# Mutating a nanobody against an Enterococcus innesii glycosyltransferase

The target is a glycosyltransferase family 2 protein from Enterococcus innesii.

Target sequence: MNKIAIVVLNYENYWDTIECLISLLEQKECNIEIIVIDNGSKNESIDYLKEFSDYPNITIISSPENLGFSQGNNIGIHYAIETLKIKKVFVLNNDTIIDDEFFFES

Starting nanobody, numbered sequentially along the chain: QVQLVESGGGLVQAGGSLRLSCAASGSISNVKIEGWYRQAPGKQRELVATIFSSGLTPYADSVKGRFTISRDNAKNTVYLQMNSLKPEDTAVYYCRHTLNKGRGADTYWGQGTQVTVSS

A model of the two together, with the target as the first chain:
């Protein structure tokens, strides 16, 4: 099973993150694990993002403060590699909308 | 499959109100998110309001306090009550439904309904 981990960093702009997550969930015939990092948002981001926790392939991790782009994403990368044991990890900006066959792999 | 039909658009004076409806037909199950989007001429489509299956209803800042999203499960219809309308609200309004599909999701769009707010 060729698993792919996708790391998405959210800071305040949960609308973009929600749209990104929906596009990832629409990926066809791909074994994707999605890791969302809320990087210390002060708004309702975590409450809305947690609505996606009922998907078995989505993990939501929150930081108590904004660690910046690199360190925030590193939380997700570390989780993918060390906890999920996934070697193929992609980092997406939360404003990225991808085609439903982008990760389709033979 | 799901078909979505928006209605309730039209021309209205600034300060007025409209109620948009999004009627869903076909097989509706495992709804995760329903929402309203709008697109003004020359602009990107933007999210206006969302209702999660849990009942949580986030709004874009530009419409908060003026717009209310709601759902009538008996009619398979989602509504957008738009009050205190401004010329800046002029756009084609689209509804979208996102359905859970195990580890994934399917999304359906309506055809859109025009809202024009005159000054």
């Amino acid at each position: 099973m060729n698993k792919i981990a996708i790391v998405v960093l959210n800071y305040e702009n949960y609308w973009d993150t929600i749209e990104c997550l929906i596009s990832l969930l629409e990926q066809k015939e791909c074994n994707i694990e999605i890791i969302v990092i809320d990087n210390g948002s002060k708004n309702e981001s975590i409450d809305y993002l947690k609505e996606f926790s009922d998907y078995p392939n989505i993990t939501i991790i929150s930081s108590p403060e904004n660690l910046g782009f690199s360190q925030g994403n590193n939380i997700g990368i570390h989780y993918a590699i060390e906890t999920l044991k996934i070697k193929k990890v992609f980092v997406l900006n939360n404003d990225t909308i991808i085609d439903d066959e982008f990760f389709f792999e033979s | 499959q799901v078909q979505l039909v928006e209605s309730g658009g039209g021309l209205v004076q600034a300060g007025g109100s409209l109620r948009l409806s999004c009627a869903a037909s076909g097989s509706i199950s495992n709804v995760k998110i329903e929402g309203w989007y709008r697109q003004a001429p020359g602009k990107q489509r933007e999210l206006v309001a969302t209702i999660f299956s849990s009942g949580l209803t986030p709004y874009a800042d530009s419409v908060k306090g003026r717009f209310t999203i709601s759902r009538d499960n008996a009619k398979n219809t989602v509504y957008l009550q738009m009050n205190s309308l401004k010329p800046e609200d002029t756009a084609v309004y689209y509804c979208r439904h996102t359905l859970n599909k195990g580890r994934g999701a399917d999304t359906y769009w309506g055809q859109g309904t025009q809202v024009t707010v005159s000054s």

All structures here are computer models, and the binding outcomes are predicted from them rather than measured.

## Trial 1: F52Y

The binder's F52, in CDR2, rests against target E51 and the target's own F52. Is the binder predicted to bind better with F52Y?

No, about the same, so the starting design remains the baseline. The tyrosine keeps the contact with target E51 but loses target F52. The site appears to tolerate an added hydroxyl without rewarding it.

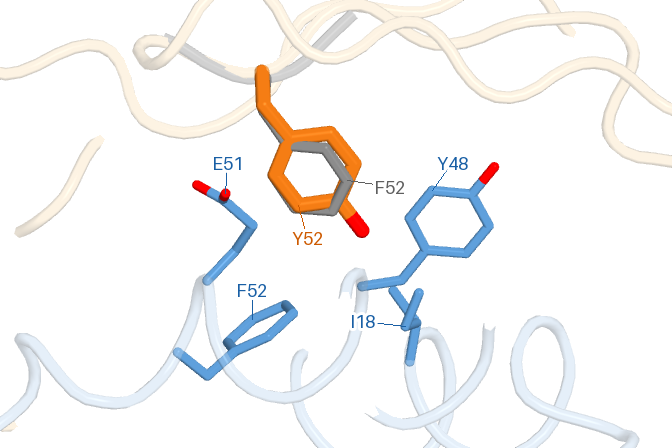
F52Y, with the old side chain in gray, the new one in orange and target I18, Y48, E51 and F52 in blue. Here and below, any dashes link polar atoms that lie close in one sampled model; some don't hold up in repeat predictions, and the text doesn't count them.

## Trial 2: A105I

In CDR3, A105 touches target L25, and their backbones share a hydrogen bond. What is the expected effect of A105I on binding?

It is likely comparable to the baseline, and alanine stays. Isoleucine preserves both interactions and also reaches target I22, E26 and Y55. There is evidently room for a larger side chain, but filling it brings no clear benefit.

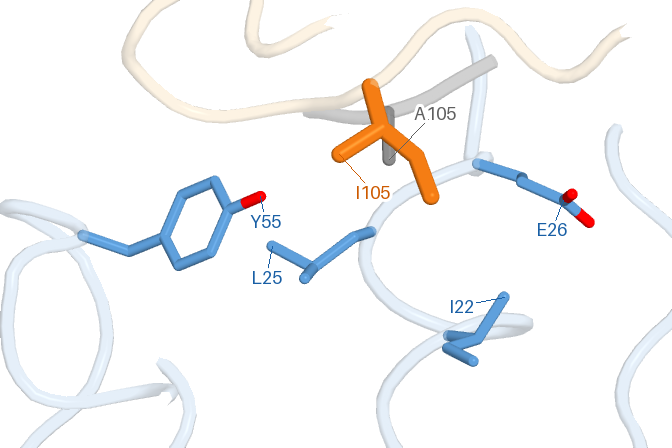
A105I beside target I22, L25, E26 and Y55.

## Trial 3: F52I/Y59W

In CDR2, the binder's F52 meets target E51 and F52, while Y59 only grazes target Y14 and W15. How would binding shift with F52I/Y59W?

It would probably not shift, and neither mutation is kept. I52 touches target E51, and W59 finds no lasting partner. Binder I33 lets go of target I22 and F52, while binder K32 picks up the latter. Unless the mutations offset each other, position 52 does not seem to need an aromatic ring.

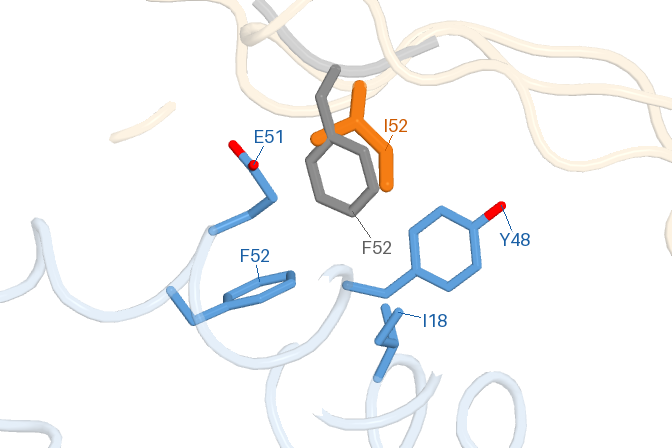
F52I among target I18, Y48, E51 and F52.

## Trial 4: I33A

I33, in CDR1, lies against the hydrophobic target residues I22 and F52. Does the model favor I33A?

No, predicted binding is about the same, and isoleucine stays. Alanine is too short to hold either contact, but binder K32 now leans on target F52. That may compensate, or the isoleucine may contribute little to begin with.

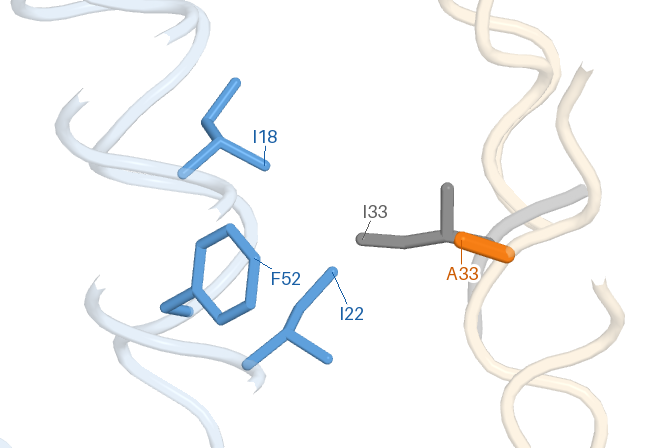
I33A near target I18, I22 and F52.

## Trial 5: F52K

The baseline still has phenylalanine at 52, touching target E51 and F52. What binding outcome should we expect from F52K?

Binding is likely far weaker, and the mutation is dropped. Lysine stays against target E51 and hydrogen-bonds to the backbone of target Y48. Losing target F52 cannot be the whole explanation, since the tyrosine and isoleucine variants lost it too. More plausibly, a charged group is costly to bury in this largely hydrophobic patch, and the hydrogen bond does not repay that cost.

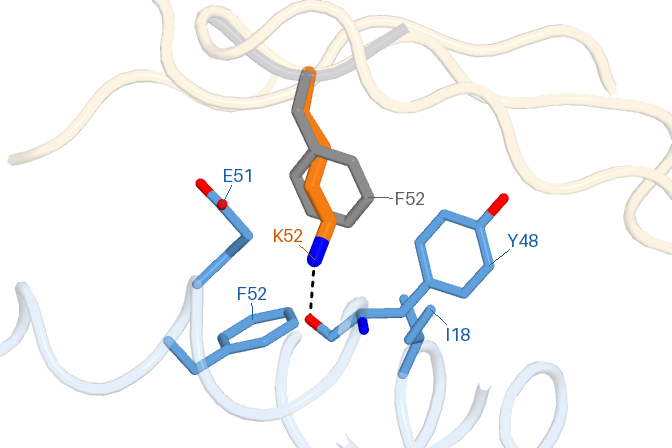
F52K among target I18, Y48, E51 and F52.

## Trial 6: T107I

T107, in CDR3, makes a hydrogen bond to target E26. How would binding respond to T107I?

It would probably hold steady, so the baseline is unchanged. Isoleucine has no hydroxyl to donate and simply rests against E26. Elsewhere, binder I33 loses target I22, and binder R103 loses its hydrogen bond to target N31. The threonine's bond looks dispensable, perhaps because water can satisfy the glutamate just as well.

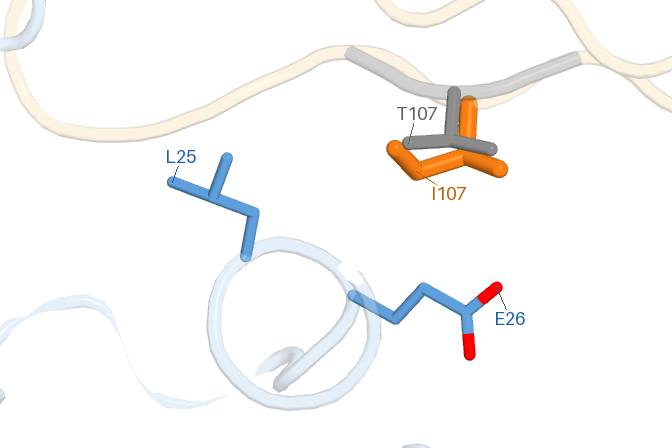
T107I beside target L25 and E26, with the old binder overlaid on the new pose.

## Trial 7: T98I

T98, also in CDR3, just brushes target I22. Is binding predicted to improve with T98I?

No, it is about the same, and threonine stays. Isoleucine does make firmer contact with I22. The pairing is chemically sensible, but here the contact does not translate into a predicted gain.

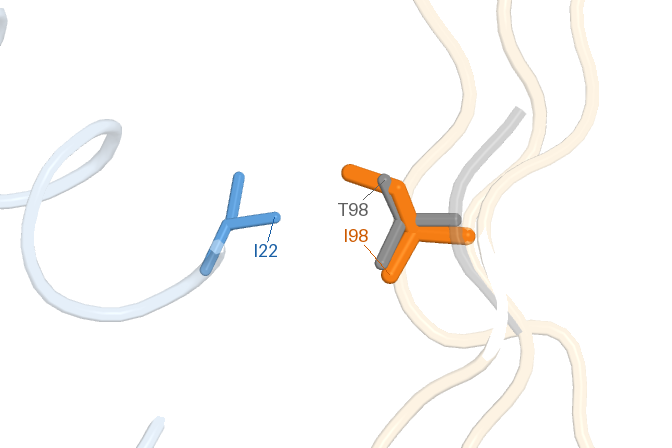
T98I next to target I22.

## Trial 8: N100M

The CDR3 residue N100 sits against target Y55. How is N100M expected to compare with the baseline?

Binding is likely improved, and this design becomes the baseline. Methionine lies along target D54, Y55 and P56. Its long, flexible, nonpolar side chain probably fits the tyrosine and proline rings better than a short amide, and costs less to pull out of water.

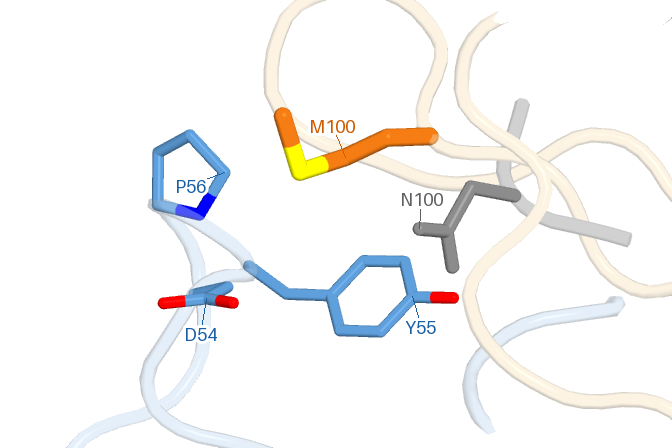
N100M against target D54, Y55 and P56.

## Trial 9: A105N

In the new baseline, A105 touches target L25 and Y55. What would A105N do to binding?

Probably very little, so it is not kept. Asparagine retains both contacts and hydrogen-bonds to the backbone of L25, while binder R103 loses its backbone bond to target N57. With isoleucine also neutral, position 105 seems to accept polar and nonpolar side chains alike.

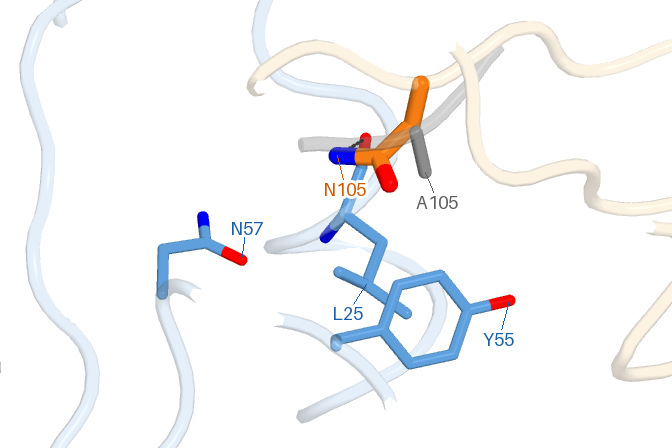
A105N near target L25, Y55 and N57.

## Trial 10: T98S

T98 now makes only glancing contact with target I22, L25 and Y55. Does T98S give stronger predicted binding?

No, about the same, and the baseline stands. Serine, a methyl group smaller, merely skims Y55. The threonine was probably contributing too little for the trimming to matter.

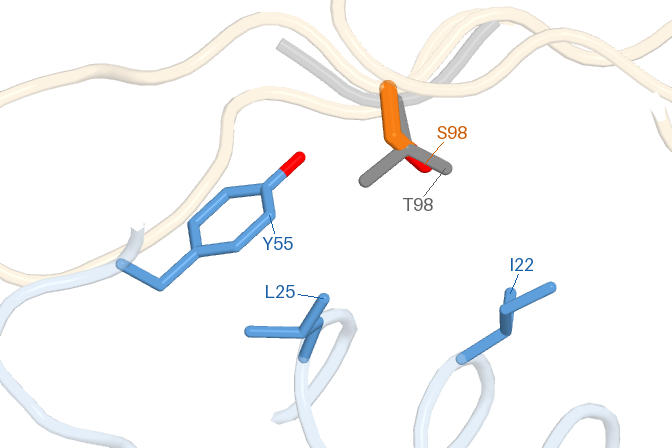
T98S near target I22, L25 and Y55.

## Trial 11: T98V

Position 98 is still threonine, on the fringe of target I22, L25 and Y55. What is the expected outcome of T98V?

Binding is likely stronger, and V98 joins M100 in the baseline. Valine settles against target I22. Binder K32 and T50 gain contact with target F52 and W15 respectively, and binder G104 gains a backbone hydrogen bond to target Y55. Binder L47 loses target E19, and binder A60 loses target W15.

Valine keeps threonine's shape but swaps its hydroxyl for a methyl, which should suit these nonpolar neighbors. Isoleucine also reached I22 without helping, however, so exact size may matter, or the presence of M100, which that earlier trial lacked.

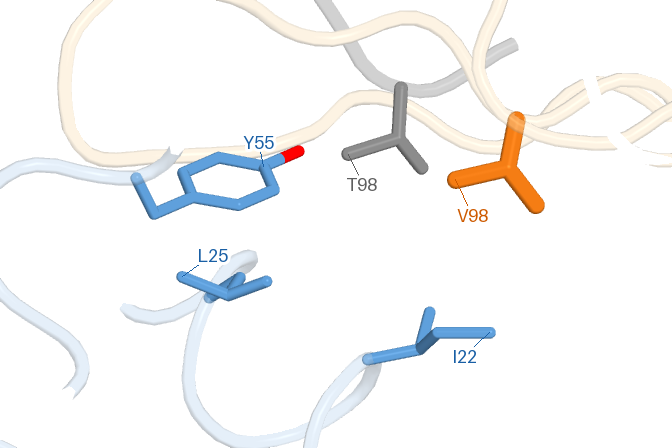
T98V near target I22, L25 and Y55.

## Trial 12: G104Y

G104, in CDR3, hydrogen-bonds to target Y55 through its backbone. Which way would binding move with G104Y?

Probably neither way, so glycine stays. The tyrosine lies against target Q27 and K28, but the bond to Y55 disappears. Binder R103 gains contact with target P56, and binder A105 gains a backbone hydrogen bond to target K28. These gains and the loss may roughly cancel.

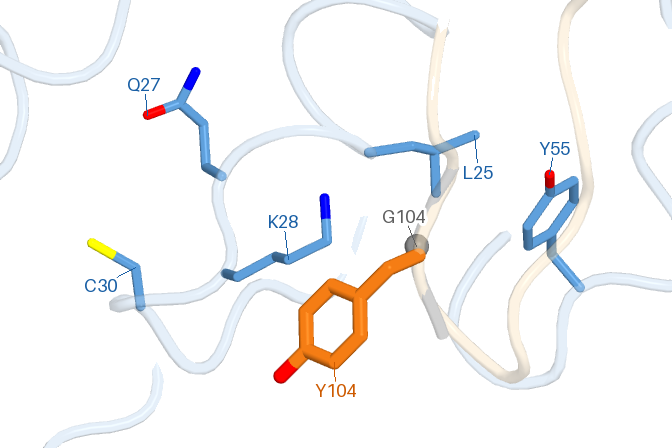
G104Y among target L25, Q27, K28, C30 and Y55.

## Trial 13: S53D

S53, in CDR2, has no consistent partner on the target. Is the binder predicted to do better with S53D?

No, about the same, and serine stays. Aspartate puts a negative charge near target E51. Like charges repel, but water may screen this pair enough to hide any penalty.

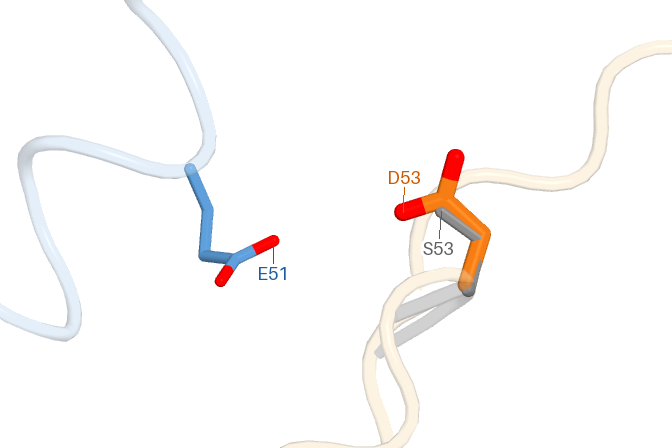
S53D near target E51.

## Trial 14: I33F/L56F

Binder I33 touches target F52, and L56, in CDR2, lies across target D47, Y48 and E51. What should we expect of binding with I33F/L56F?

It is likely on a par with the baseline, and neither mutation is carried forward. F33 contacts target W15 and I22 instead, while F56 keeps the leucine's partners. Binder V98 loses target I22, so the larger rings may be redistributing contact more than adding it.

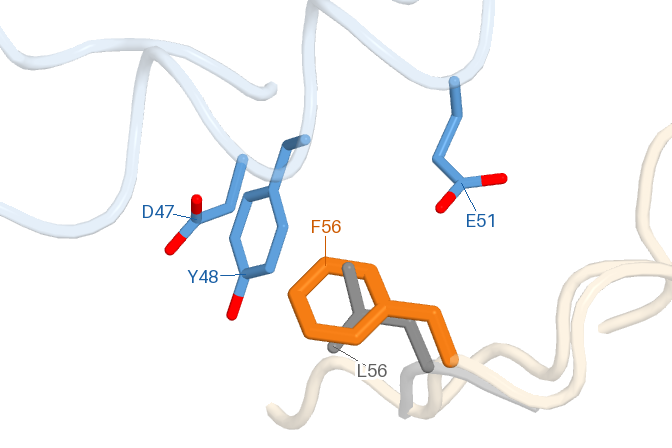
L56F against target D47, Y48 and E51.

## Trial 15: L56F/A105G

L56 spans target D47, Y48 and E51, while A105 shares a backbone hydrogen bond with target L25. How would binding change with L56F/A105G?

It would likely weaken sharply, and both mutations are dropped. F56 keeps the same partners, but G105 loses steady contact with the target. Binder R96 gives up its salt bridge to target E19 and touches target E26 instead. Binder K32 and T50 lose target F52 and W15 respectively, while binder P58 and A60 gain target I18 and W15.

Glycine may loosen CDR3, which would fit the tolerance of isoleucine and asparagine at 105. L56F also appeared in a neutral pair, but neither mutation is tested alone, so the cause remains uncertain.

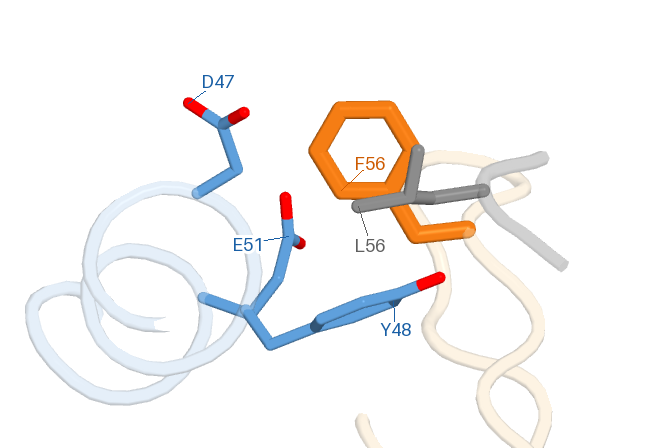
L56F beside target D47, Y48 and E51.

## Trial 16: I33P

I33 rests against target F52 in the baseline. Does I33P improve predicted binding?

No, it is worse, and isoleucine stays. Proline still touches target F52, but the neighboring binder K32 loses both that residue and its hydrogen bond to the backbone of target E51. It instead touches target D54 and makes a backbone bond to target Y55. Binder T50 loses target W15, and binder P58 gains target Y14.

Since the alanine and phenylalanine variants were tolerated, size is an unlikely cause. Proline's constrained backbone probably reshapes CDR1 and displaces K32.

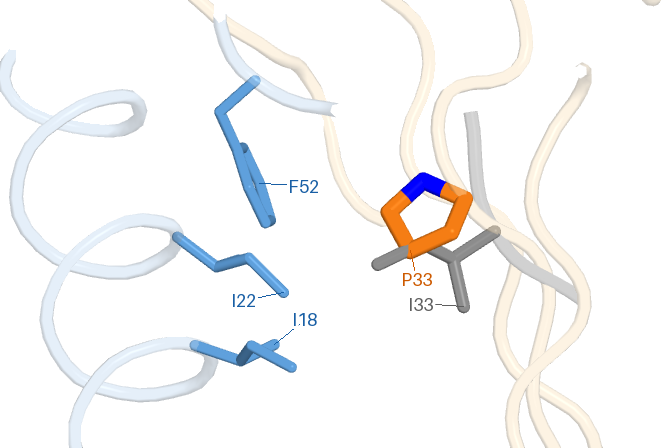
I33P near target I18, I22 and F52.

## Trial 17: P58L/G104Y

P58, in CDR2, touches target W15 and Y48, and the backbone of G104 bonds to target Y55. What is the expected result of P58L/G104Y?

Binding is likely improved, and both mutations enter the baseline. Leucine contacts target Y14 as well as W15 and Y48, and binder T57 gains a backbone hydrogen bond to target Y48. Y104 lies against target Q27 and K28, this time keeping the bond to Y55, while binder A105 gains a backbone bond to K28. Binder K32 loses target Y55, and binder F52 loses target F52.

G104Y alone was neutral on the same baseline, which points to P58L, possibly in cooperation with the tyrosine. Leucine probably covers the aromatic cluster more fully, and removing proline may let the backbone adjust.

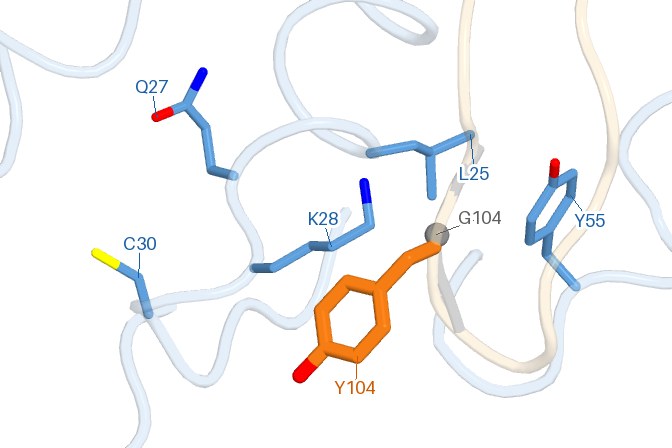
G104Y near target L25, Q27, K28, C30 and Y55.

## What this target wants from a binder

The best design carries P58L/T98V/N100M/G104Y. It is predicted to bind far better than the starting nanobody, with a confidently modeled interface.

Final sequence: QVQLVESGGGLVQAGGSLRLSCAASGSISNVKIEGWYRQAPGKQRELVATIFSSGLTLYADSVKGRFTISRDNAKNTVYLQMNSLKPEDTAVYYCRHVLMKGRYADTYWGQGTQVTVSS

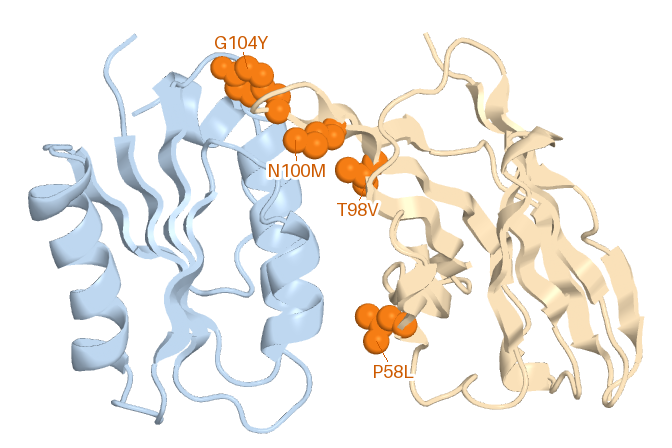
The final complex, with the target in pale blue, the binder in pale orange and the mutated side chains as orange spheres.

The predictions favor well-fitted nonpolar side chains: leucine at binder position 58 against target Y14, W15 and Y48, valine at 98 against target I22, and methionine at 100 along target D54 and Y55. Position 52 appears to need an uncharged, largely hydrophobic residue, and its phenylalanine ends up among target W15, I18, Y48 and E51.

Around these, the model retains salt bridges from binder K32, R96 and R103 to target D54, E19 and E33 respectively, and binder D106 pairs with target K28. None of these residues is mutated, so their individual value is untested. Backbone hydrogen bonds from binder positions 103 to 105 also appear to anchor CDR3.

The predictions argue against lysine at 52, proline at 33 and the L56F/A105G combination. Nor do they reward contact for its own sake: isoleucine at 98 or 105 touches more of the target without improving predicted binding.